User: The target is a DUF386 domain-containing protein from Vibrio, possibly one domain of a longer chain, and the binder is a 77-residue minibinder.
Target sequence: MILGNLNDINLKNDIPEQIWNALKFVRDNDLNKLDDGRYNIDGDNLFINVMTVDSVSKDSKSCELHRNYADIQILIEGEELMEYATSREEFLPVTEYDATNDFQSINPTGGVSTLILKPNMFAVFYPNEPHKPTCFINEIKTIRKAVLKVHTNFLQKLI
Starting binder sequence: SKDFETLLMQLIFKLIFMISASNLSKEEAEEKYKELVKEMAEKLKKFAEKEGVPEEELEKAIEKLKEQFKKEVEKRN

Co-folded model of the target and the binder:
């Protein structure tokens, strides 16, 4: 998991080149000018979802898990609370794994951490990292965010 | 047009992402991806013909694509 800010230009030395180039491109091309929707960069291997949604109570949903995709989640407008669990294998399944949508709902049994995002902040969740995005801090807010989905076939090795 | 600008953005992003994911030298990256850049330029041309995008806008978009390719190749070792 990586947490950062698009305005911190020094991040390029601390994160994988591919992730930095994606974030730099997003920053340099002003996502505020895009309509909501899905933008296929390389079919299902690489795409971006731009969305406007109401945040929900963190207690109203479960954590999500992806096996074949990394998420680069970027807050454009509003404020967002996310939960993150570092214990990737300590959880109770809520659903079976959905191979078609690369999705499983789970309840972490280890500790969770809380992330607070403001505009231009981003979080990177690698495959198998449990996370609960799109939660409100104090009250429901309309937020605008982009989620870049990167299939494992295109991820650089972290080693 | 907005749709044309979106297509250009998508193509440039794909180009940056694929080259940055490679472990290729400058010469290898240029050789491997030059055909992709030609295909991208053809997509821009076909879109412009279909949607009536001004020729000047098309020429600028193709130039931007080629300049981005050179920049990304130059970043390789």
């Amino acid at each position: 998991m990586i947490l950062g800010n698009l305005n911190d230009i020094n991040l390029k030395n601390d994160i994988p080149e591919q992730i930095w180039n994606a974030l730099k491109f997003v920053r340099d091309n002003d996502l505020n000018k895009l309509d909501d929707g899905r933008y296929n960069i390389d079919g299902d291997n690489l795409f971006i979802n731009v969305m406007t949604v109401d945040s929900v109570s963190k207690d109203s949903k479960s954590c999500e898990l992806h096996r074949n995709y990394a998420d680069i989640q970027i807050l454009i407008e509003g404020e967002e609370l996310m939960e993150y669990a570092t214990s990737r294998e300590e959880f109770l399944p809520v659903t079976e794994y959905d191979a078609t949508n690369d999705f499983q709902s789970i309840n972490p049994t280890g500790g969770v951490s809380t992330l607070i995002l403001k505009p231009n902040m981003f979080a990177v969740f690698y495959p198998n990292e449990p996370h609960k995005p799109t939660c409100f801090i104090n009250e429901i807010k309309t937020i605008r965010k982009a989620v870049l989905k990167v299939h494992t076939n295109f991820l650089q090795k972290l080693i | 047009s907005k749709d044309f600008e979106t297509l250009l953005m998508q193509l440039i992003f794909k180009l940056i992402f694929m080259i940055s994911a490679s472990n290729l030298s400058k010469e290898e990256a240029e050789e491997k991806y030059k055909e992709l850049v030609k295909e991208m330029a053809e997509k821009l041309k076909k879109f412009a013909e279909k949607e009536g995008v001004p020729e000047e806008e098309l020429e600028k978009a193709i130039e931007k694509l080629k300049e981005q390719f050179k920049k990304e190749v130059e970043k390789r070792n």
What does the site look like before any mutation is made?

Model: The binder lays its first helix across a patch made from both helices and strands of the target. The middle of that patch is largely nonpolar: the target's Ala22, Phe25, Leu34, Tyr39, Ile41, Leu46, Leu148 and Val150. Around it are polar and charged residues, including the target's Glu17, Asp35 and Asp42. In the starting design, the binder's Met9, Ile12, Phe13, Ile16 and Phe17 cover the nonpolar part, while its Lys2, Lys14 and Arg76 form salt bridges with the target's Asp35, Asp42 and Glu17 respectively. The structures and binding effects discussed here are all computed estimates, and only experiments could confirm them. Each mutation is judged against the best design so far, the template.

User: Trial 1 puts tryptophan in place of Gln10. What's the binding verdict?

Model: Gln10 is on the binder's first helix, where it lies against the target's Tyr39 and Ile41. The verdict is favorable: much stronger predicted binding, so this variant becomes the template. Trp10 keeps both contacts and adds the target's Leu31, Leu34 and Ile48. The likely reason is that a large aromatic side chain covers this nonpolar surface better than a polar amide. The gain comes even though the model loses the salt bridge from Lys2 to the target's Asp35 and the contact between Thr6 and Tyr39.

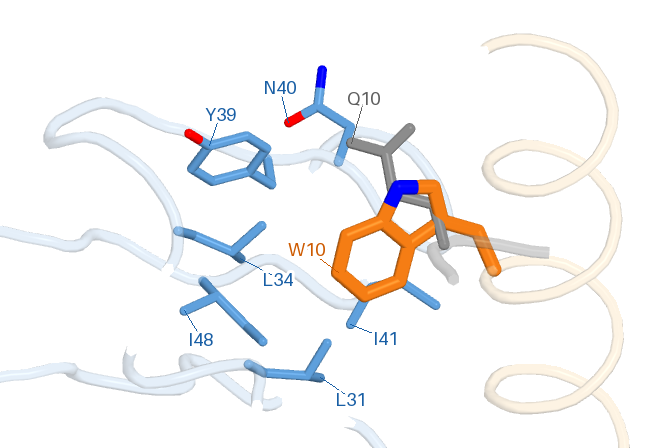
Tryptophan in place of Gln10, with the old side chain in gray, the new one in orange and the target's residues, including Leu31, Leu34, Tyr39, Ile41 and Ile48, in blue. Only one of the repeated predictions is pictured each time, with dashes for its possible hydrogen bonds; the discussion ignores those that don't recur across predictions.

User: Trial 2 puts glutamate in place of Met9. Would that strengthen how the binder grips the target?

Model: Met9 neighbors Trp10 on the first helix and touches the target's Phe25, Asn29 and Leu31. No, the mutation weakens the predicted grip severely, and the template stays as it is. Glu9 only grazes Phe25 and Asn29, and the binder's Ile16 also loses its contact with Phe25. A negative charge is probably a poor match for the nonpolar Phe25 and Leu31.

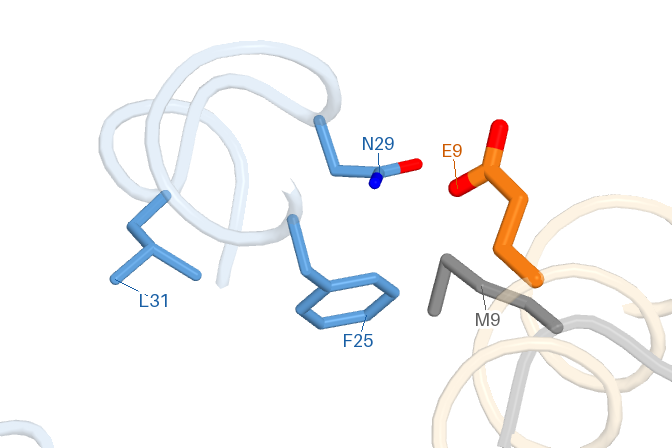
Glutamate in place of Met9, with the target's Phe25, Asn29 and Leu31.

User: Trial 3 makes two mutations at once: isoleucine in place of Met9 and threonine in place of Lys14. Does the pair compromise binding relative to the template?

Model: Met9 has the contacts just described, and Lys14 forms a salt bridge with the target's Asp42. Yes, the pair compromises predicted binding badly, and the template is kept. The model can't place this variant reliably, so there are no new contacts to read. Losing the positive charge opposite Asp42 may contribute, but the trial can't divide the blame between the two positions.

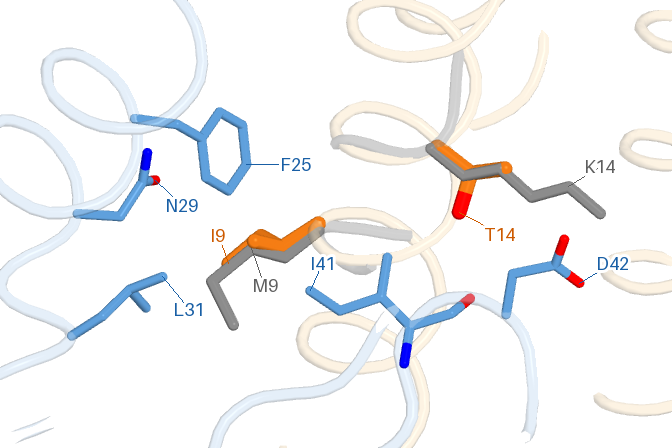
Isoleucine in place of Met9 and threonine in place of Lys14, laid onto the earlier design's pose, with the target's Phe25, Asn29, Leu31, Ile41 and Asp42.

User: Trial 4 combines leucine in place of Ile12 with tyrosine in place of Phe17. Does this variant lose affinity for the target?

Model: Ile12 rests on the target's Phe25. Phe17 sits against the target's Gln18, Ala22, Leu46 and Val150, and its backbone hydrogen-bonds to Gln18. Yes, some affinity is predicted to be lost, and the template doesn't change. Leu12 makes only a light touch on Phe25. Tyr17 still hydrogen-bonds to Gln18 and picks up Phe154, but it no longer reaches Ala22. Weaker contact with the nonpolar Phe25 and Ala22 could explain the drop, though neither mutation is tested alone.

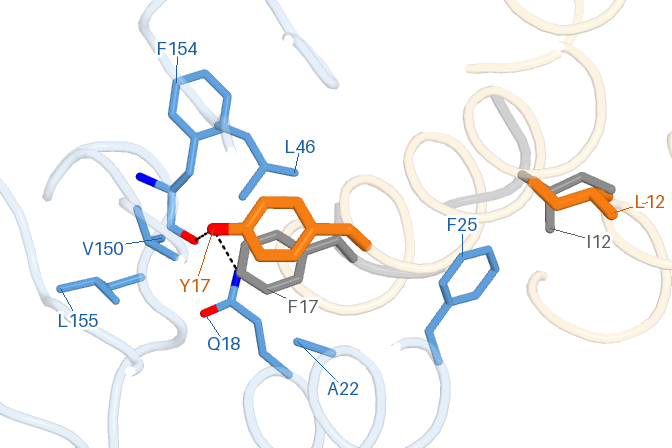
Leucine in place of Ile12 and tyrosine in place of Phe17, with target residues including Gln18, Ala22, Phe25, Leu46, Val150 and Phe154.

User: Assume phenylalanine were introduced in place of Ala21, for trial 5. Is binding to the target predicted to drop?

Model: Ala21 lies near the end of the first helix and has only slight contact with the target's Gln18, Phe154, Leu155 and Gln156. Yes, binding is predicted to drop, and the template stands. Phe21 actually makes more contact, settling against the target's Gln18, Phe154, Leu155 and Leu158, while the binder's Phe17 loses its packing on Gln18. The contact list alone doesn't explain the loss; one possibility is that so bulky a side chain fits poorly here.

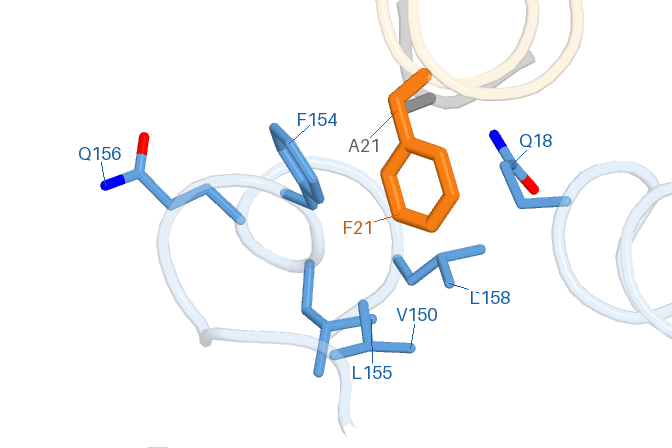
Phenylalanine in place of Ala21, with target residues including Gln18, Phe154, Leu155, Gln156 and Leu158.

User: Trial 6 puts glutamine in place of Met40, on the second helix. What's the binding verdict?

Model: Met40 has no lasting contact with the target. The verdict is indifferent: no real change is predicted, and the template is retained. Gln40 doesn't reach the target either, which probably explains why the swap matters so little. The one shift is that Ala21 now leans on the target's Gln156.

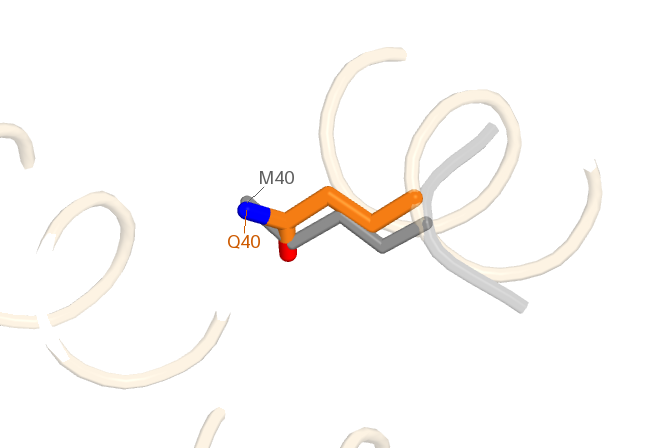
Glutamine in place of Met40, where no target residue is close enough to be drawn.

User: Trial 7 puts tryptophan in place of Phe13. Would it strengthen how the binder grips the target?

Model: Phe13 is near the center of the interface, against the target's Ala22, Phe25 and Ile41. No, it is predicted to weaken the grip drastically, so the template is unchanged. The variant's placement is too uncertain to say what Trp13 touches. Tryptophan is also aromatic but larger, so it may simply be too big for the space that phenylalanine fills.

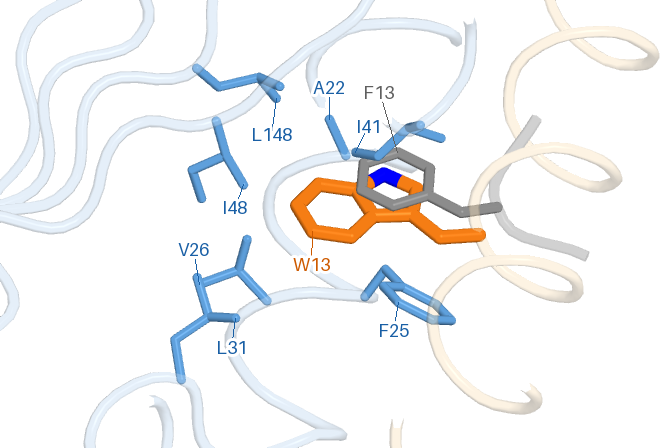
Tryptophan in place of Phe13, with target residues including Ala22, Phe25, Leu31, Ile41, Ile48 and Leu148.

User: Trial 8 puts leucine in place of Glu72, on the third helix. Does it compromise binding relative to the template?

Model: Glu72 makes no steady contact with the target. No, the variant is predicted to match the template, which is kept. Leu72 makes no steady contact either, so exchanging a charged residue for a nonpolar one probably has little at the interface to act on.

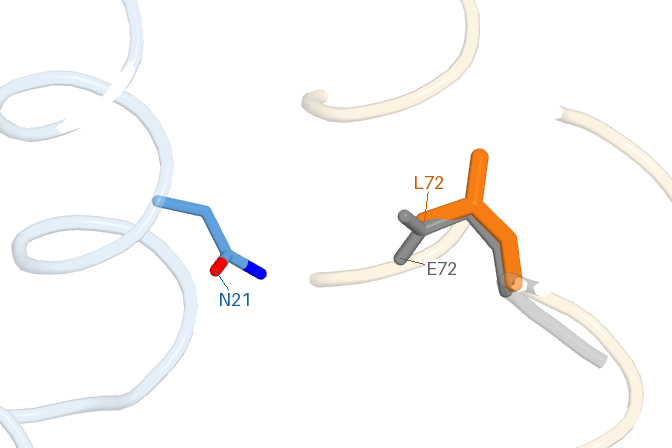
Leucine in place of Glu72, with the target's Asn21.

User: Trial 9 pairs serine in place of Trp10 with glutamate in place of Lys46. Does this variant lose affinity for the target?

Model: Trp10 covers the target's Leu31, Leu34, Tyr39, Ile41 and Ile48, whereas Lys46, on the second helix, has no steady contact. Yes, a great deal of affinity is predicted to be lost, and the template remains. With no dependable pose, the new contacts are unknown. Serine is far too small to replace tryptophan's nonpolar surface, which may be the cause, but the two mutations aren't separated here.

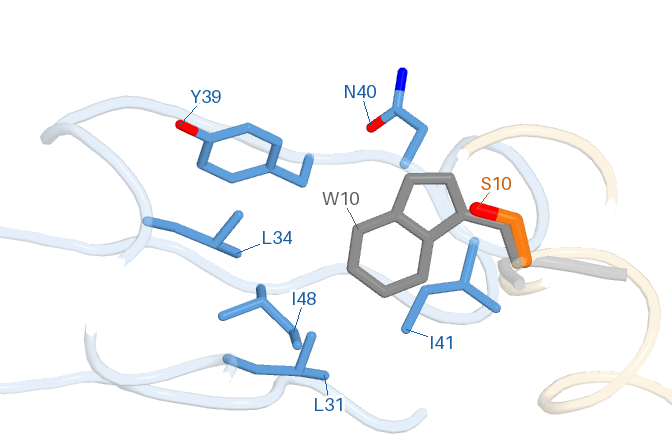
Serine in place of Trp10, laid onto the earlier design's pose, with target residues including Leu31, Leu34, Tyr39, Ile41 and Ile48.

User: Trial 10 returns to position 13. Assume lysine were introduced in place of Phe13. Is binding to the target predicted to drop?

Model: Phe13 still sits against the target's Ala22, Phe25 and Ile41. Yes, binding is predicted to drop sharply, and the template holds. Again the model offers no trustworthy position for the new side chain. A positive charge facing such nonpolar neighbors is the likely problem.

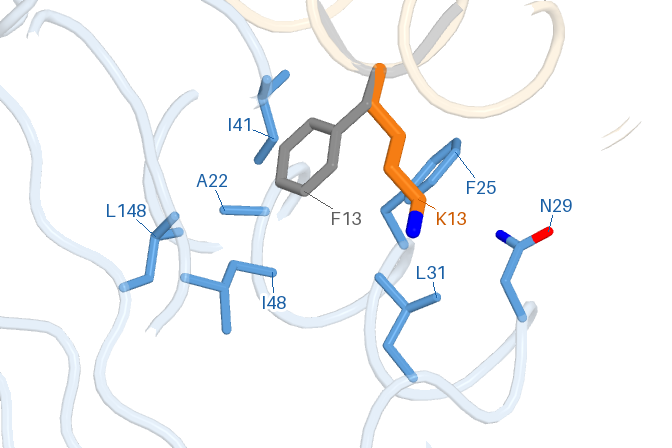
Lysine in place of Phe13, laid onto the earlier design's pose, with target residues including Ala22, Phe25, Ile41 and Leu148.

User: Trial 11 puts serine in place of Trp10 and leaves Lys46 alone. What's the binding verdict?

Model: Trp10 has the same five contacts as in trial 9. The verdict is unfavorable: much weaker predicted binding, with no change of template. The modelled pose is once more too unsure to give new contacts. This trial isolates position 10: losing the tryptophan is enough by itself for a large predicted loss, probably because serine leaves the nonpolar patch uncovered.

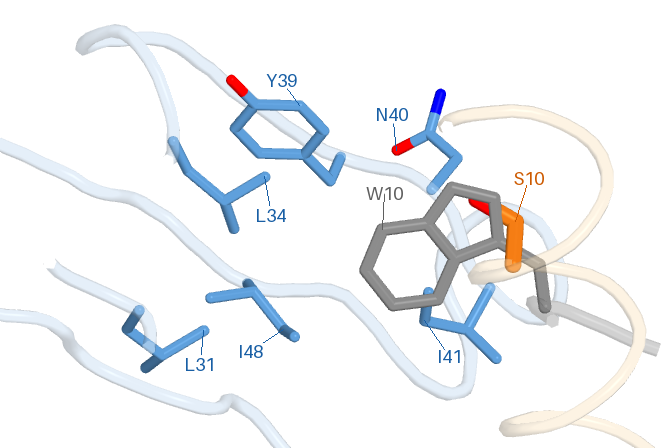
Serine in place of Trp10, with target residues including Leu31, Leu34, Tyr39, Ile41 and Ile48.

User: Trial 12 puts tyrosine in place of Lys14. Would it strengthen how the binder grips the target?

Model: Lys14 touches the target's Asp42 and forms a salt bridge with it. Yes, the mutation is predicted to strengthen binding, and this variant becomes the template. Tyr14 gives up the salt bridge but hydrogen-bonds to Asp42, and it also lies against the target's Ile41 and Leu46. Tyrosine probably suits the spot because it pairs a polar group for Asp42 with an aromatic ring for the nonpolar neighbors. Nearby, the binder's Phe13 gains contact with Leu46.

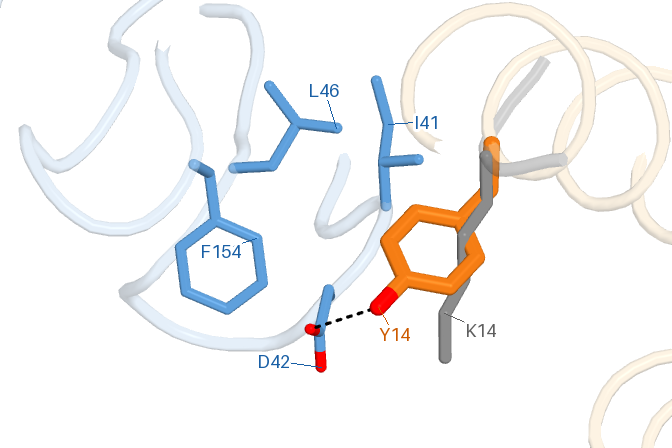
Tyrosine in place of Lys14, with the target's Ile41, Asp42, Leu46 and Phe154.

User: Trial 13 makes two mutations: phenylalanine in place of Trp10 and asparagine in place of Tyr14. Does the pair compromise binding relative to the template?

Model: Trp10 spans the target's Leu31, Leu34, Tyr39, Ile41 and Ile48, and Tyr14 has the contacts it gained in trial 12. Yes, the pair is predicted to compromise binding heavily, and the template survives. Phe10 reaches only Tyr39 and Ile41. Asn14 touches Asp42 but loses the hydrogen bond, along with Ile41 and Leu46. Both new side chains are smaller and cover less nonpolar surface, a plausible reason, but their shares can't be told apart.

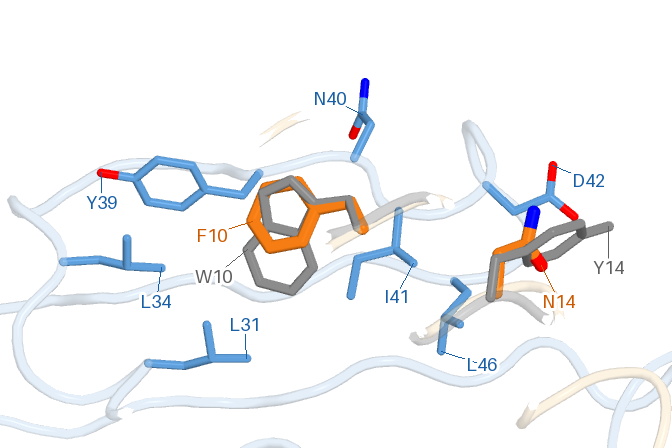
Phenylalanine in place of Trp10 and asparagine in place of Tyr14, with target residues including Leu31, Leu34, Tyr39, Ile41, Asp42 and Leu46.

User: Trial 14 puts asparagine in place of Ala21. Does the variant lose affinity for the target?

Model: In this template, Ala21 rests on the target's Gln156. No, affinity is predicted to be preserved, with no real gain, so the template carries on. Asn21 touches Gln18 and Gln156, and its side chain hydrogen-bonds to the backbone of the target's Phe154 and Gln156. The contacts don't show why these additions bring no benefit; Phe13's lost contact with Leu46 may offset some of them.

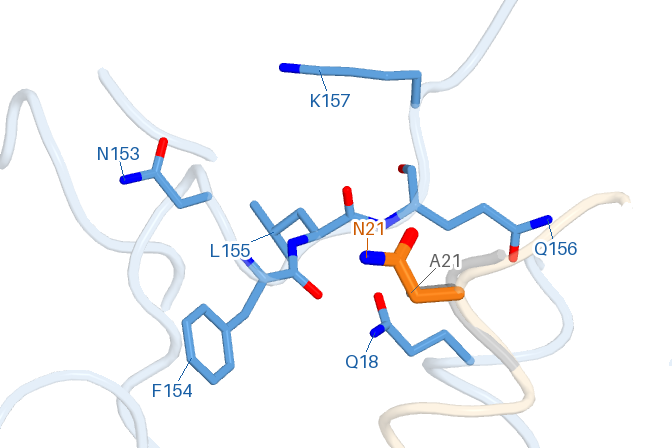
Asparagine in place of Ala21, with target residues including Gln18, Asn153, Phe154, Leu155 and Gln156.

User: For trial 15, assume leucine were introduced in place of Phe13. Is binding to the target predicted to drop?

Model: Phe13 now contacts the target's Ala22, Phe25, Ile41 and Leu46. Yes, binding is predicted to drop by a large margin, and the template is not replaced. Leu13 keeps the first three contacts but loses Leu46, and the binder's Tyr14 loses Leu46 as well. Leucine is nonpolar but smaller and not aromatic, so it probably fills the space less well.

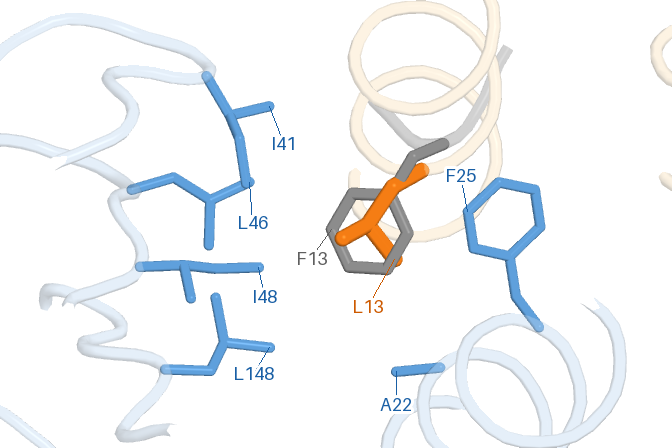
Leucine in place of Phe13, with target residues including Ala22, Phe25, Ile41, Leu46 and Leu148.

User: Trial 16 combines isoleucine in place of Thr6 with glutamine in place of Ala21. What's the binding verdict?

Model: Thr6, near the start of the first helix, has no steady contact in this template, and Ala21 rests on the target's Gln156. The verdict is favorable: stronger predicted binding, and this variant becomes the template. Ile6 lies against the target's Leu34 and Tyr39. Gln21 touches Phe154, and its side chain hydrogen-bonds to the backbone of Asn153. The salt bridge between the binder's Lys2 and the target's Asp35 also returns. Added nonpolar contact at position 6 and a new polar link at position 21 could each help, but the trial doesn't show which matters more.

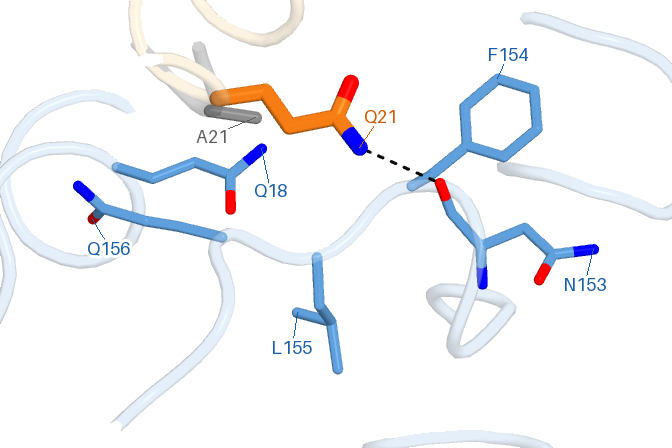
Glutamine in place of Ala21, with the target's Gln18, Asn153, Phe154, Leu155 and Gln156.

User: Trial 17 puts glutamine in place of Trp10. Would it strengthen how the binder grips the target?

Model: Trp10 now covers the target's Leu34, Tyr39, Ile41 and Ile48. No, it is predicted to weaken the grip greatly, and the template is left alone. Gln10 keeps only Ile41, though its side chain hydrogen-bonds to the backbone of Asn40. The binder's Tyr14 also loses its hydrogen bond to Asp42 and its contacts with Leu46 and Phe154. One new hydrogen bond probably can't make up for so much lost nonpolar contact.

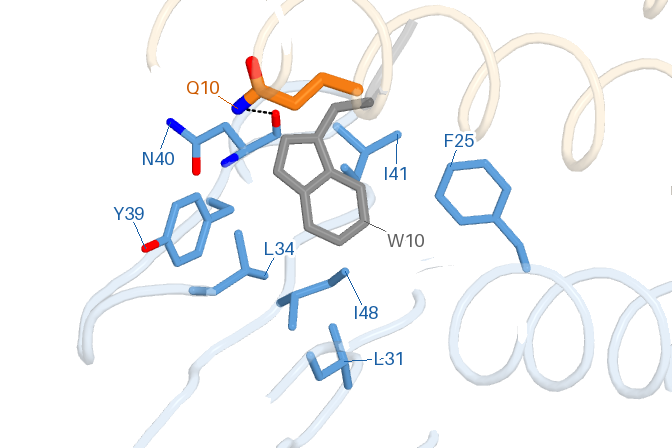
Glutamine in place of Trp10, with target residues including Leu34, Tyr39, Asn40, Ile41 and Ile48.

User: Trial 18 puts lysine in place of Tyr14. Does it compromise binding relative to the template?

Model: Tyr14 touches the target's Ile41, Asp42, Leu46 and Phe154 and hydrogen-bonds to Asp42. Yes, it is predicted to compromise binding, and the template stays. Lys14 regains a salt bridge with Asp42 and keeps Ile41, but loses Leu46 and Phe154. As in trial 12, charge pairing alone seems to be worth less here than an aromatic ring that also reaches Asp42.

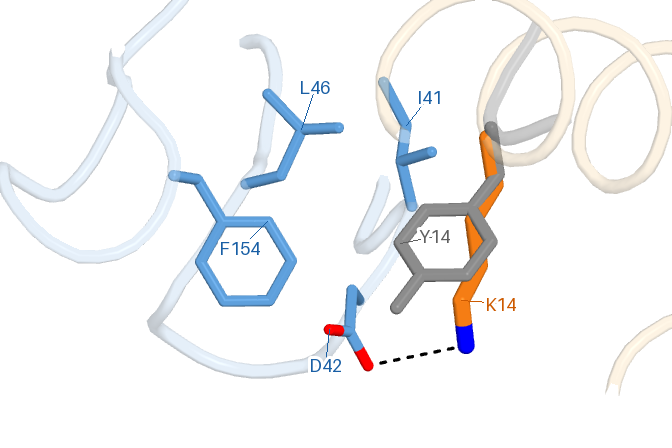
Lysine in place of Tyr14, with the target's Ile41, Asp42, Leu46 and Phe154.

User: That completes the trials. Which design comes out best?

Model: The best is the variant from trial 16, predicted to bind much more strongly than the starting design. It differs from the start at four positions, all on the first helix: Ile6, Trp10, Tyr14 and Gln21.
Final binder sequence: SKDFEILLMWLIFYLIFMISQSNLSKEEAEEKYKELVKEMAEKLKKFAEKEGVPEEELEKAIEKLKEQFKKEVEKRN

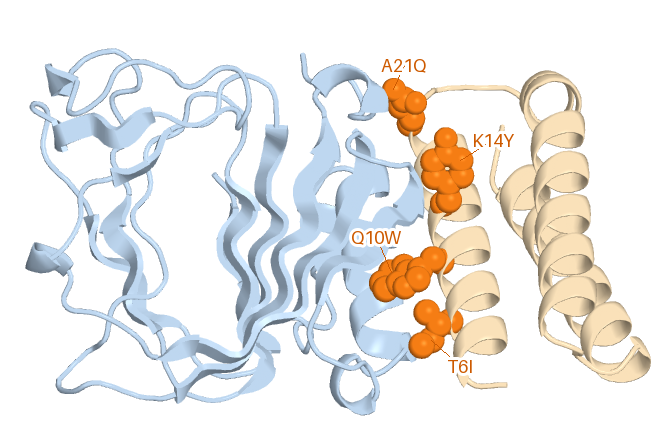
The whole final complex, with the target in pale blue, the binder in pale orange and the side chains that differ from the start as orange spheres.

User: What does this target want from a binder?

Model: The predictions favor a first helix that is nonpolar and well fitted through its middle, with polar groups where the target offers partners. Position 10 favors tryptophan over the target's Leu34, Tyr39, Ile41 and Ile48; serine and glutamine each cost a great deal on their own. Phenylalanine there was tried only alongside a change at position 14, so its own effect is unknown.

Position 13 favors phenylalanine beside the target's Ala22, Phe25 and Ile41. Tryptophan, leucine and lysine all do much worse, which suggests that both size and nonpolar character matter. Position 14 favors tyrosine, which joins a hydrogen bond to Asp42 with nonpolar contact; lysine is a weaker second choice.

Position 9 favors methionine over glutamate, so a negative charge near the target's Phe25 is best avoided. Isoleucine at 9, like leucine at 12 and tyrosine at 17, appeared only in a losing pair, which makes keeping Ile12 and Phe17 the cautious choice rather than a proven need.

At position 21, phenylalanine is unfavorable and asparagine neutral. Glutamine there and isoleucine at position 6 improved the prediction together, so credit for either one remains open. The salt bridges from Lys2 to Asp35 and from Arg76 to Glu17 are present in the final model, but no mutation tested them directly. Positions 40 and 72, away from the interface, tolerated the single changes tried, so they seem poor places to look for stronger binding.